# Nanobody substitutions against an ArsR/SmtB family transcription factor

The target is an ArsR/SmtB family transcription factor from Facklamia lactis.

Target sequence: MNYEKLSDTLKSIADPNRLQIIELLSCGGLKACEILEFFNFSQPTLSYHMKVLCSEDLVHKSKEGRWIFYTLNEDKIAEIDSHLHQIFTKDKDHCLCDPIIKQRKKEKSND

Starting nanobody, numbered sequentially rather than by an antibody scheme: QVQLVESGGGLVQPGRSLRLSCAASGYDDSIALMAWYRQAPGKQRELVASILRLGRTNYADSVKGRFTISRDNGKNTVYLQMNSLKPEDTAVYYCNVNIRKYWGQGTQVTVSS

Backbone model:
């Protein structure tokens, strides 16, 4: 995973409907008709959203008999979550203000 | 273990209101989907209303404009405000979390003169 690929994946979920679909699928895999019970959009609209999510490997599409079944790619979700967590985490040792804070602490303890 | 406790059912006259509540316990995290289903005698259980974590709601056509679902994520509790009740709303109402996974025992709502 690099920054470009992570950005493309994040763009695919930066949509209110796709965020809600992902959260619904966190309850477990669902048939297309089951997903539509929870949304007001048409089957072609659902198909479009699922195509976007599948193209970024966030959702797996499979066939169960004549029904289309969607599941979250839990490994991909965990990978994105880990990268975002690391990016958002403050680095105490490399903070831009850290040299100033260390100098101020040193002055206080010499007092 | 997960437990769902429904309350607020009862016998009311047509045109009156009831508020159902359901508290979920045994969950460590907030719940993604909370929903109310109902089952009238001799009929299949049907989805009445659902609500996602950030407040997206969906309603059966038969209750739109009359019923309002809401949730309190801090208490893992879902509510159903039922206004302008009709005899057709008579059913056992079930609390559900995570799409058919966990069910309460149900609370009876009876709307009659």
């Amino acid at each position: 995973m690099n920054y470009e690929k992570l950005s493309d994946t994040l763009k695919s979920i930066a949509d209110p409907n796709r965020l809600q679909i992902i959260e619904l699928l966190s309850c477990g895999g669902l048939k297309a008709c089951e997903i539509l019970e929870f949304f007001n959009f048409s089957q072609p609209t659902l198909s479009y959203h699922m195509k976007v999510l599948c193209s970024e490997d966030l959702v797996h599409k499979s066939k169960e008999g004549r029904w289309i079944f969607y599941t979250l790619n839990e490994d991909k979700i965990a990978e994105i979550d880990s990268h975002l967590h690391q990016i958002f985490t403050k680095d105490k040792d490399h903070c831009l203000c850290d040299p100033i804070i260390k100098q101020r602490k040193k002055e206080k303890s010499n007092d | 273990q997960v437990q769902l406790v429904e309350s607020g059912g009862g016998l009311v006259q047509p045109g009156r209101s009831l508020r159902l509540s359901c508290a979920a316990s045994g969950y460590d995290d907030s719940i993604a989907l909370m929903a109310w289903y109902r089952q009238a005698p001799g009929k299949q259980r049907e989805l009445v209303a659902s609500i996602l974590r950030l407040g997206r709601t969906n309603y059966a056509d038969s209750v739109k404009g009359r019923f309002t679902i809401s949730r309190d994520n801090g208490k893992n509790t879902v509510y159903l405000q039922m206004n302008s009740l009709k005899p057709e709303d008579t059913a056992v109402y079930y609390c559900n979390v995570n799409i058919r996974k966990y069910w309460g025992q149900g609370t009876q709502v009876t709307v009659s003169s």

All structures and binding outcomes here are computational predictions, and none has been measured.

## CDR2 and the target's Q20, E23 and F38

In the starting template, binder L52 in CDR2 rests against target Q20 and E23, and binder N98 in CDR3 against target C27. What does L52Q/N98V do?

Prediction: The pair is expected to weaken binding. Q52 hydrogen-bonds to target E23 and the Q20 backbone and reaches L24, while V98 still meets target C27. The new bonds may not repay the cost of burying a polar amide, though either substitution could be responsible. The template stays.

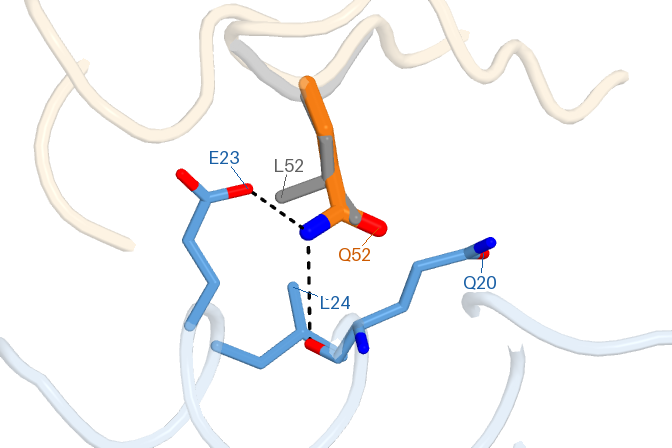
L52Q, with the old side chain in gray, the new one in orange, and target Q20, E23 and L24 in blue. These views use one predicted model apiece and draw its polar contacts as dashes; the description keeps to bonds found in a majority of the models.

Binder D29 in CDR1 has no lasting contact with the target, whereas L52 touches target Q20 and E23. How does D29G/L52F compare?

Prediction: Predicted affinity is higher, and this mutant becomes the template. G29 also makes no lasting contact, while F52 lies against target Q20, L24 and F38. The ring plausibly suits this hydrophobic patch, but its contribution cannot be separated from that of D29G.

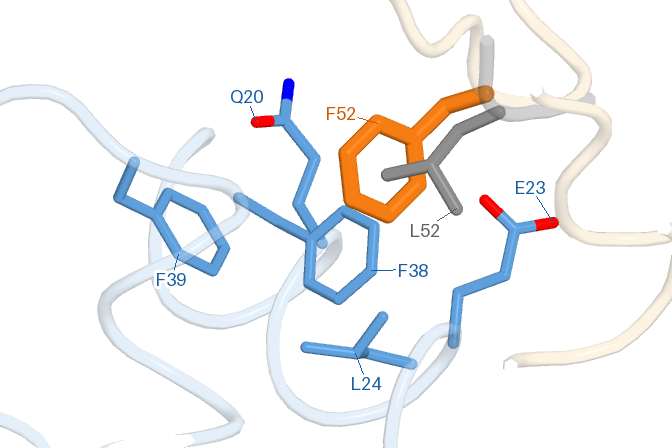
L52F beside target Q20, E23, L24, F38 and F39.

Binder S50 in CDR2 sits against target F38. What happens when S50A removes its hydroxyl?

Prediction: Modelled binding is about the same. A50 keeps the contact with target F38, suggesting that the hydroxyl adds little. The template retains serine.

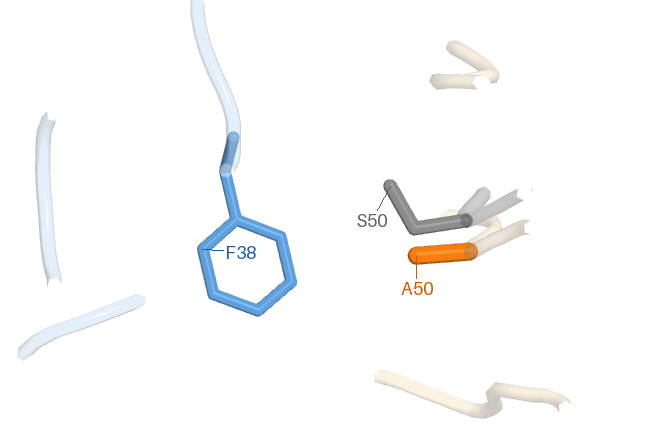
S50A next to target F38.

Binder R53 in CDR2 lies against target E23 and forms a salt bridge with it. What is the effect of R53Y?

Prediction: The predicted effect is negative, so R53 stays. Y53 makes a backbone hydrogen bond to target E23, which in this template probably does not make up for the lost charge pairing and packing.

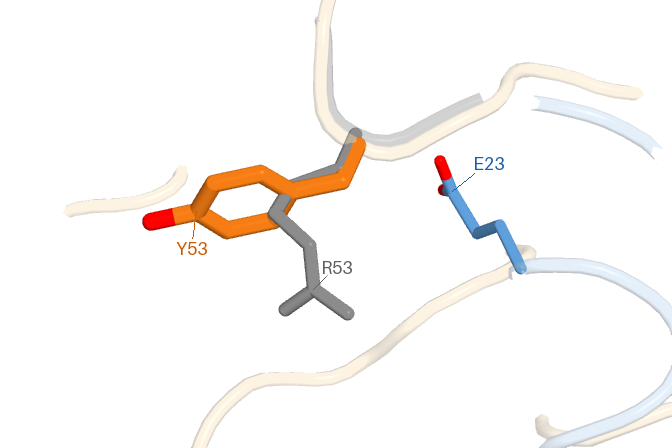
R53Y alongside target E23.

## CDR1, CDR3 and the surface around target C27

Binder L33 in CDR1 touches target F38, and binder N98 touches target C27. How does L33R/N98A fare?

Prediction: Predicted affinity is far lower, and the mutant is dropped. It cannot be placed reliably on the target, so its contacts are unknown. A charged arginine may be a poor partner for the aromatic patch, although N98A could also contribute.

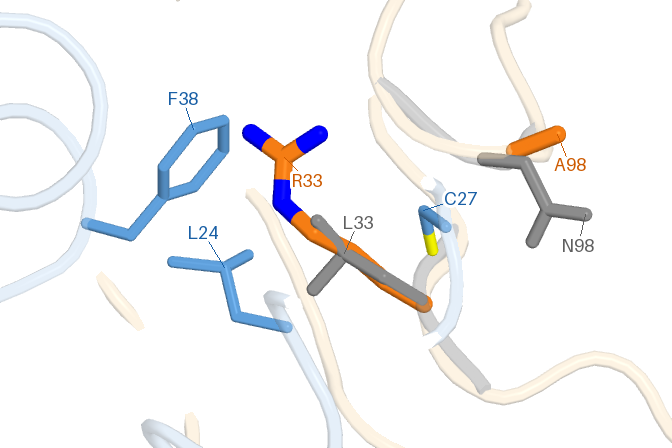
L33R/N98A laid onto the template's pose, with target L24, C27 and F38.

Binder L33 meets target F38, while its CDR1 neighbor M34 has no persistent target contact. What follows from L33Y/M34V?

Prediction: These substitutions are predicted to weaken binding greatly, and neither is kept. No dependable binding arrangement emerges. Tyrosine may be too bulky for the leucine's place, or M34V may disturb the support beneath the loop.

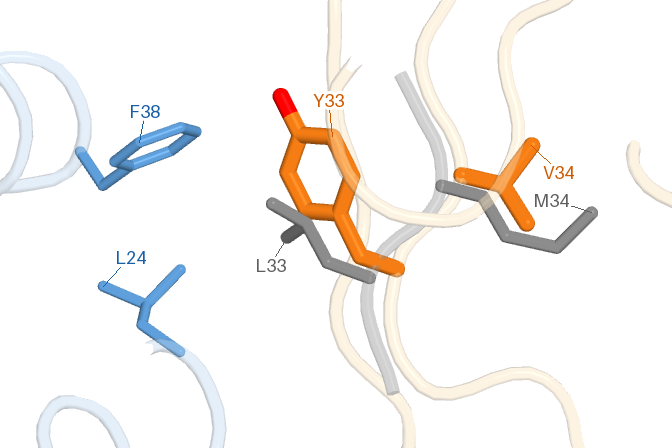
L33Y/M34V near target L24 and F38.

In CDR3, binder N98 touches target C27, and I99 nestles among target L24, C27, L30 and F38. What does N98G/I99M do?

Prediction: Predicted affinity is lower, leaving the template unchanged. M99 keeps the isoleucine's partners, but G98 only grazes target C27. Lost packing at 98, a looser loop or methionine's greater flexibility could each play a part.

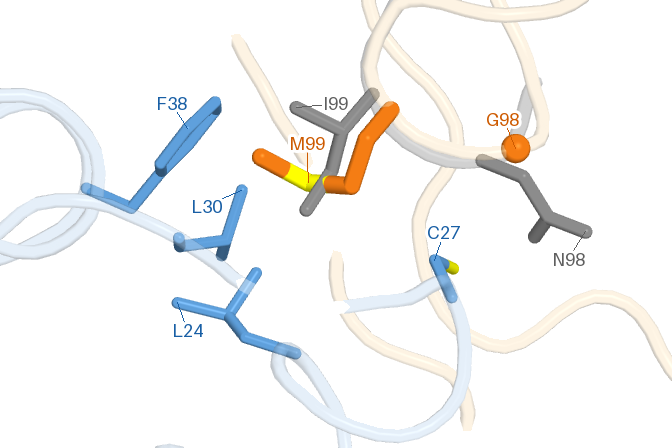
N98G/I99M among target L24, C27, L30 and F38.

Binder A32 in CDR1 presents its methyl group to target E23. How does A32H compare?

Prediction: A32H is predicted to strengthen binding and enters the template. H32 hydrogen-bonds to target E23 and lies across E23, S26 and C27. This broader coverage appears to outweigh losses elsewhere: binder R53 no longer packs against target E23, and binder R100 loses salt bridges to target E34 and E37.

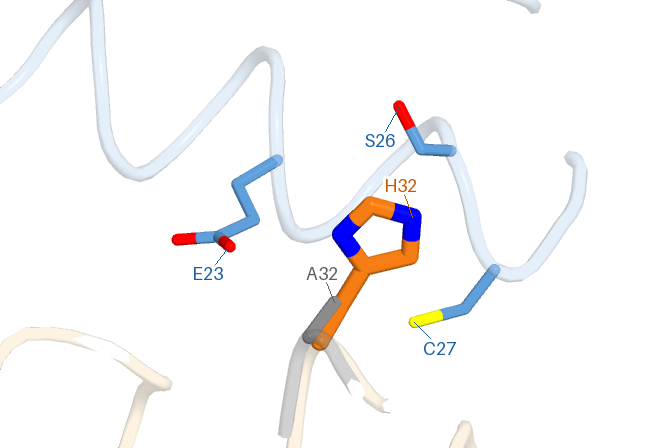
A32H with target E23, S26 and C27.

## The patch around target L24 and F38

Binder L33 contacts target F38, and F52 now contacts target Q20, E23 and L24. What is the effect of L33D/F52Y?

Prediction: The predicted effect is strongly negative, and the template stands. The mutant's position on the target is uncertain. Aspartate would bring a negative charge to a hydrophobic patch bordered by glutamates, a plausible penalty, but the added hydroxyl at 52 may matter too.

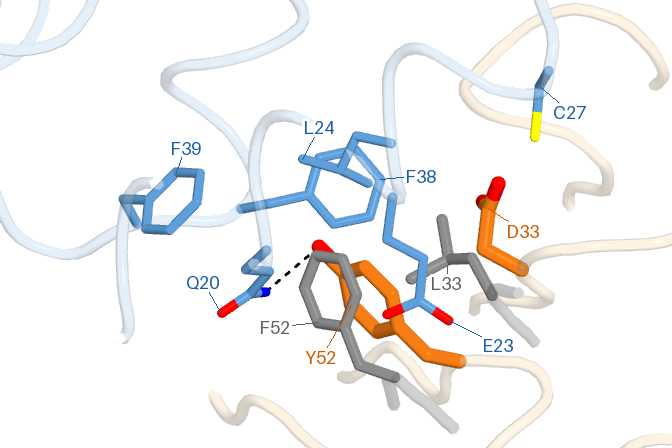
L33D/F52Y with target Q20, E23, L24, C27, F38 and F39.

Binder I99 reaches target L24, C27, L30 and F38. What happens when I99V shortens it?

Prediction: Predicted affinity hardly changes, and I99 is retained. Of those partners, V99 keeps only target F38. The contacts do not explain why losing the others costs so little.

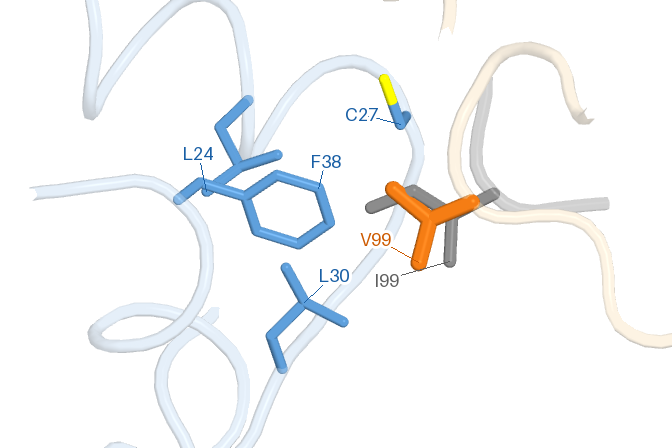
I99V facing target L24, C27, L30 and F38.

Binder F52 lies against target Q20, E23 and L24. How does F52L, a return to the starting residue, fare?

Prediction: The predicted effect is roughly neutral, and the template keeps F52. L52 touches target Q20 and E23, while binder L33 picks up target L24 and binder R100 regains its salt bridge to target E34. These adjustments may compensate for the ring, which seems dispensable here.

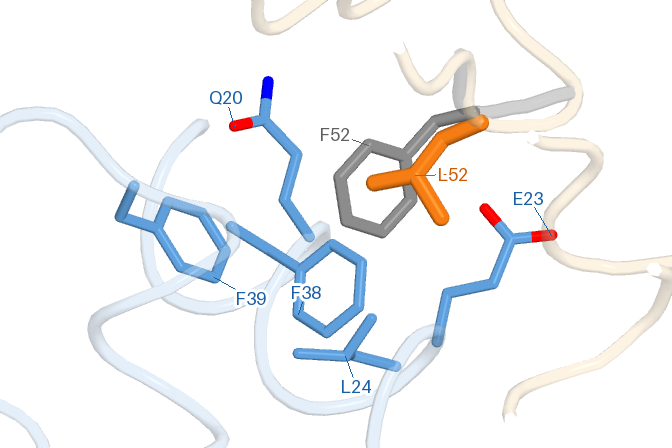
F52L beside target Q20, E23, L24, F38 and F39.

## The CDR loops along target Q20, E23 and F39

Binder F52 touches target Q20, E23 and L24. Binder R56, also in CDR2, rests against target Q20 and F39 and hydrogen-bonds to Q20 and the F38 backbone. What does F52H/R56V do?

Prediction: Predicted affinity is much lower, and the mutant is set aside. It has no trustworthy modelled placement. Histidine is more polar than phenylalanine, and valine cannot make arginine's side-chain hydrogen bonds, but neither substitution can be singled out.

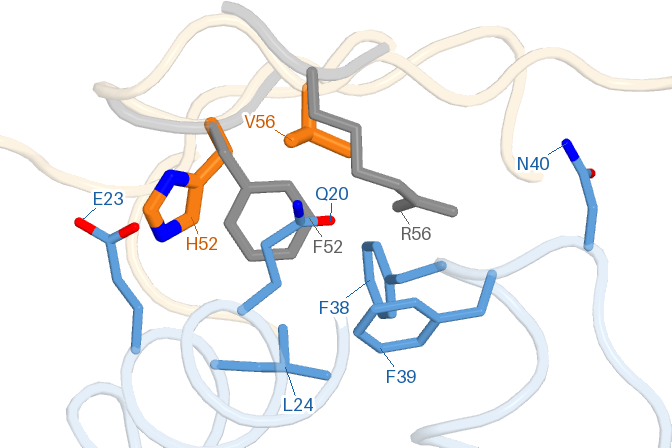
F52H/R56V laid onto the template's pose, with target Q20, E23, L24, F38, F39 and N40.

Binder H32 covers target E23, S26 and C27, with a hydrogen bond to E23, and F52 meets target Q20, E23 and L24. How does H32A/F52L compare?

Prediction: The pair is predicted to weaken binding and is not adopted. A32 touches only target E23, and L52 only target Q20, although binder L33, R53 and R100 regain contacts with target L24, E23 and E34, respectively. Since F52L alone is about neutral, the loss points to removal of the histidine.

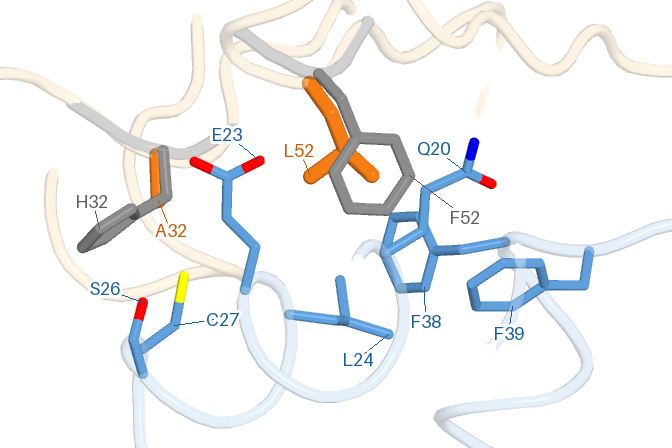
H32A/F52L with target Q20, E23, L24, S26, C27, F38 and F39.

Binder R53 now just brushes target E23, while R56 contacts target Q20 and F39 and hydrogen-bonds to Q20 and the F38 backbone. What follows from R53F/R56G?

Prediction: The predicted effect is positive, and this mutant becomes the template. F53 makes a backbone hydrogen bond to target E23, and G56 scarcely reaches target Q20. Binder H32 loses its hydrogen bond to target E23, but L33 gains target L24, F52 gains target F39, and R100 pairs with target E34 again.

The nanobody may settle more closely onto the hydrophobic patch. Neither substitution can take the credit alone, and the backbone bond is an unlikely explanation by itself, since R53Y makes it too.

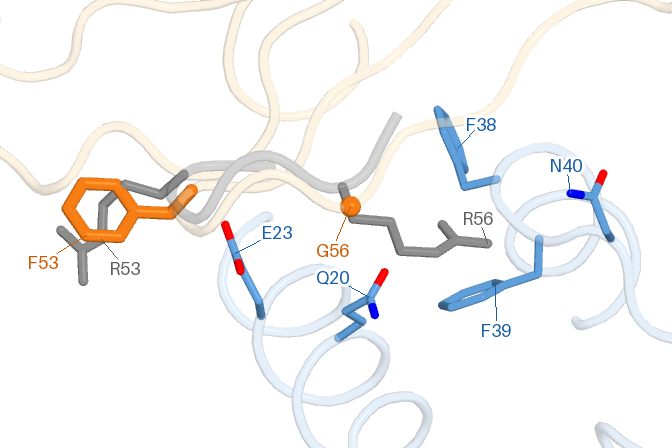
R53F/R56G near target Q20, E23, F38, F39 and N40.

## Target E34, E37 and the adjoining hydrophobic surface

Binder R100 in CDR3 forms a salt bridge with target E34. What is the effect of R100K?

Prediction: Computed binding is essentially unchanged, and R100 stays. K100 holds no steady contact with the target, which suggests that this salt bridge contributes little, perhaps because water competes for both charges.

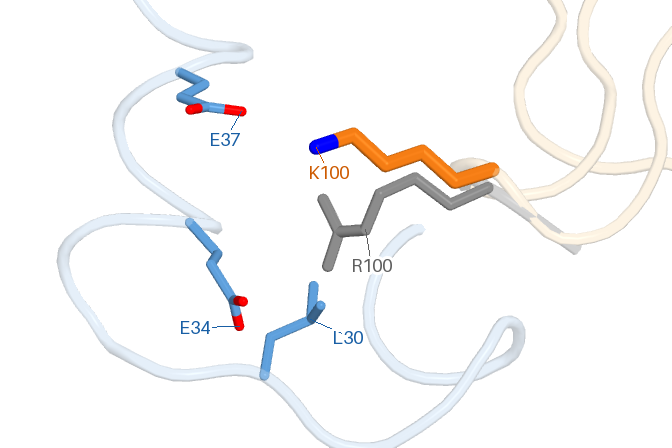
R100K with target L30, E34 and E37.

Binder F52 lies against target Q20, E23, L24 and F39, and I99 against target L24, C27, L30 and F38. How does F52P/I99M fare?

Prediction: This mutant is predicted to weaken binding sharply and is discarded. P52 only skims target Q20 and E23, and M99 keeps just target L30 and F38. Binder H32, L33 and R100 also lose their contacts with target C27, L24 and E34, respectively. Proline may remove packing surface and distort CDR2, though I99M could share the blame.

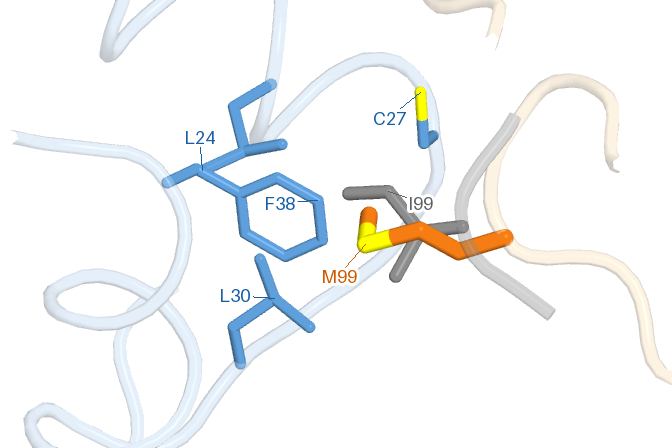
I99M among target L24, C27, L30 and F38.

With binder F52 still on target Q20, E23, L24 and F39, and N98 on target C27, what does F52Y/N98M do?

Prediction: Predicted affinity is far lower, so the template holds. The modelled complex is too uncertain to supply contacts. Both mutants containing F52Y fare very poorly, hinting that the hydroxyl is hard to accommodate, but each carries another substitution.

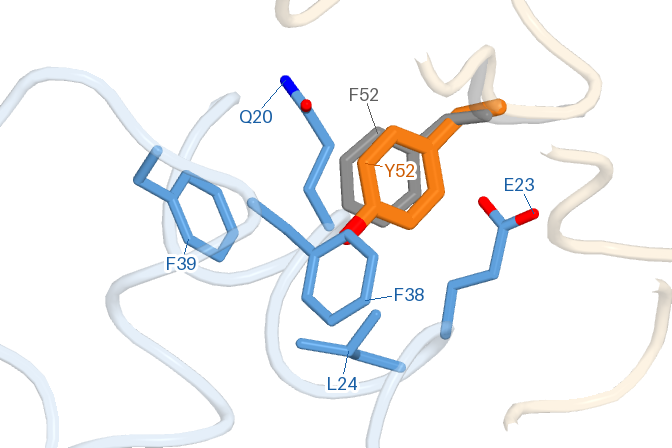
F52Y laid onto the template's pose, beside target Q20, E23, L24, F38 and F39.

Binder N58 in CDR2 hydrogen-bonds to the backbone of target E37 and leans on target F38. What happens with N58D?

Prediction: The predicted effect is large and negative, and N58 is kept. D58 touches target F38 and F39 but lacks the backbone bond. Binder L33 also loses target L24, and R100 its salt bridge to target E34. The likely cause is that aspartate cannot donate a hydrogen bond as the amide does, and puts a negative charge near target E37.

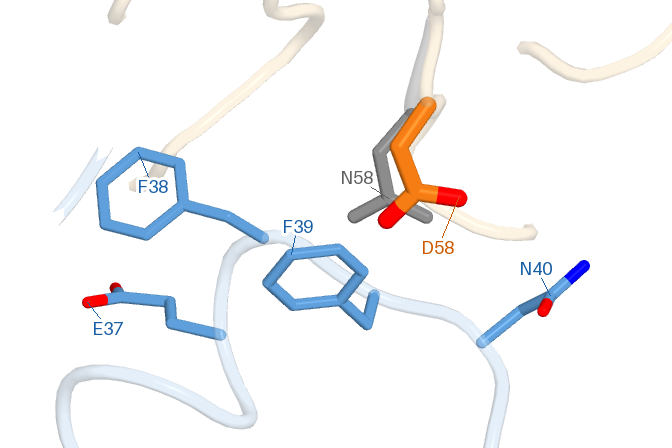
N58D next to target E37, F38, F39 and N40.

## The whole interface

The best design is the last template, D29G/A32H/L52F/R53F/R56G. Its predicted affinity is far higher than that of the starting nanobody, and its interface is modelled with confidence.

Final sequence: QVQLVESGGGLVQPGRSLRLSCAASGYDGSIHLMAWYRQAPGKQRELVASIFFLGGTNYADSVKGRFTISRDNGKNTVYLQMNSLKPEDTAVYYCNVNIRKYWGQGTQVTVSS

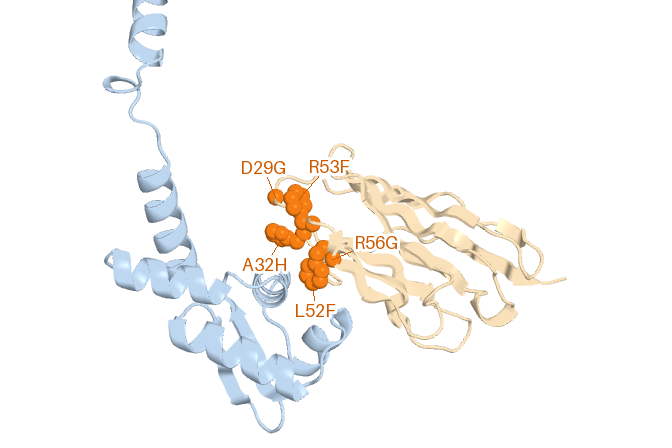
The final complex, with the target in pale blue, the binder in pale orange, and side chains that differ from the start as orange spheres.

The predictions favor a binder that covers target L24, C27, L30, F38 and F39 with largely nonpolar side chains. That means leucine at binder position 33, phenylalanine or leucine at 52, and isoleucine or valine at 99. Framework L47 adds packing against target E37 and F38, and a small serine or alanine suits binder position 50.

The clearest individual preferences are for histidine at binder position 32, spanning target E23, S26 and C27, and asparagine at 58, bonding to the backbone of target E37. Binder F53 and G56 are favored as a pair, while arginine and lysine serve about equally at 100.

The predictions argue against aspartate at binder position 58 and, in the template where it is tried, tyrosine at 53. They also disfavor mutants with a charged residue or tyrosine at 33, with glutamine, histidine, tyrosine or proline at 52, or with N98 replaced, although these warnings all rest on paired substitutions.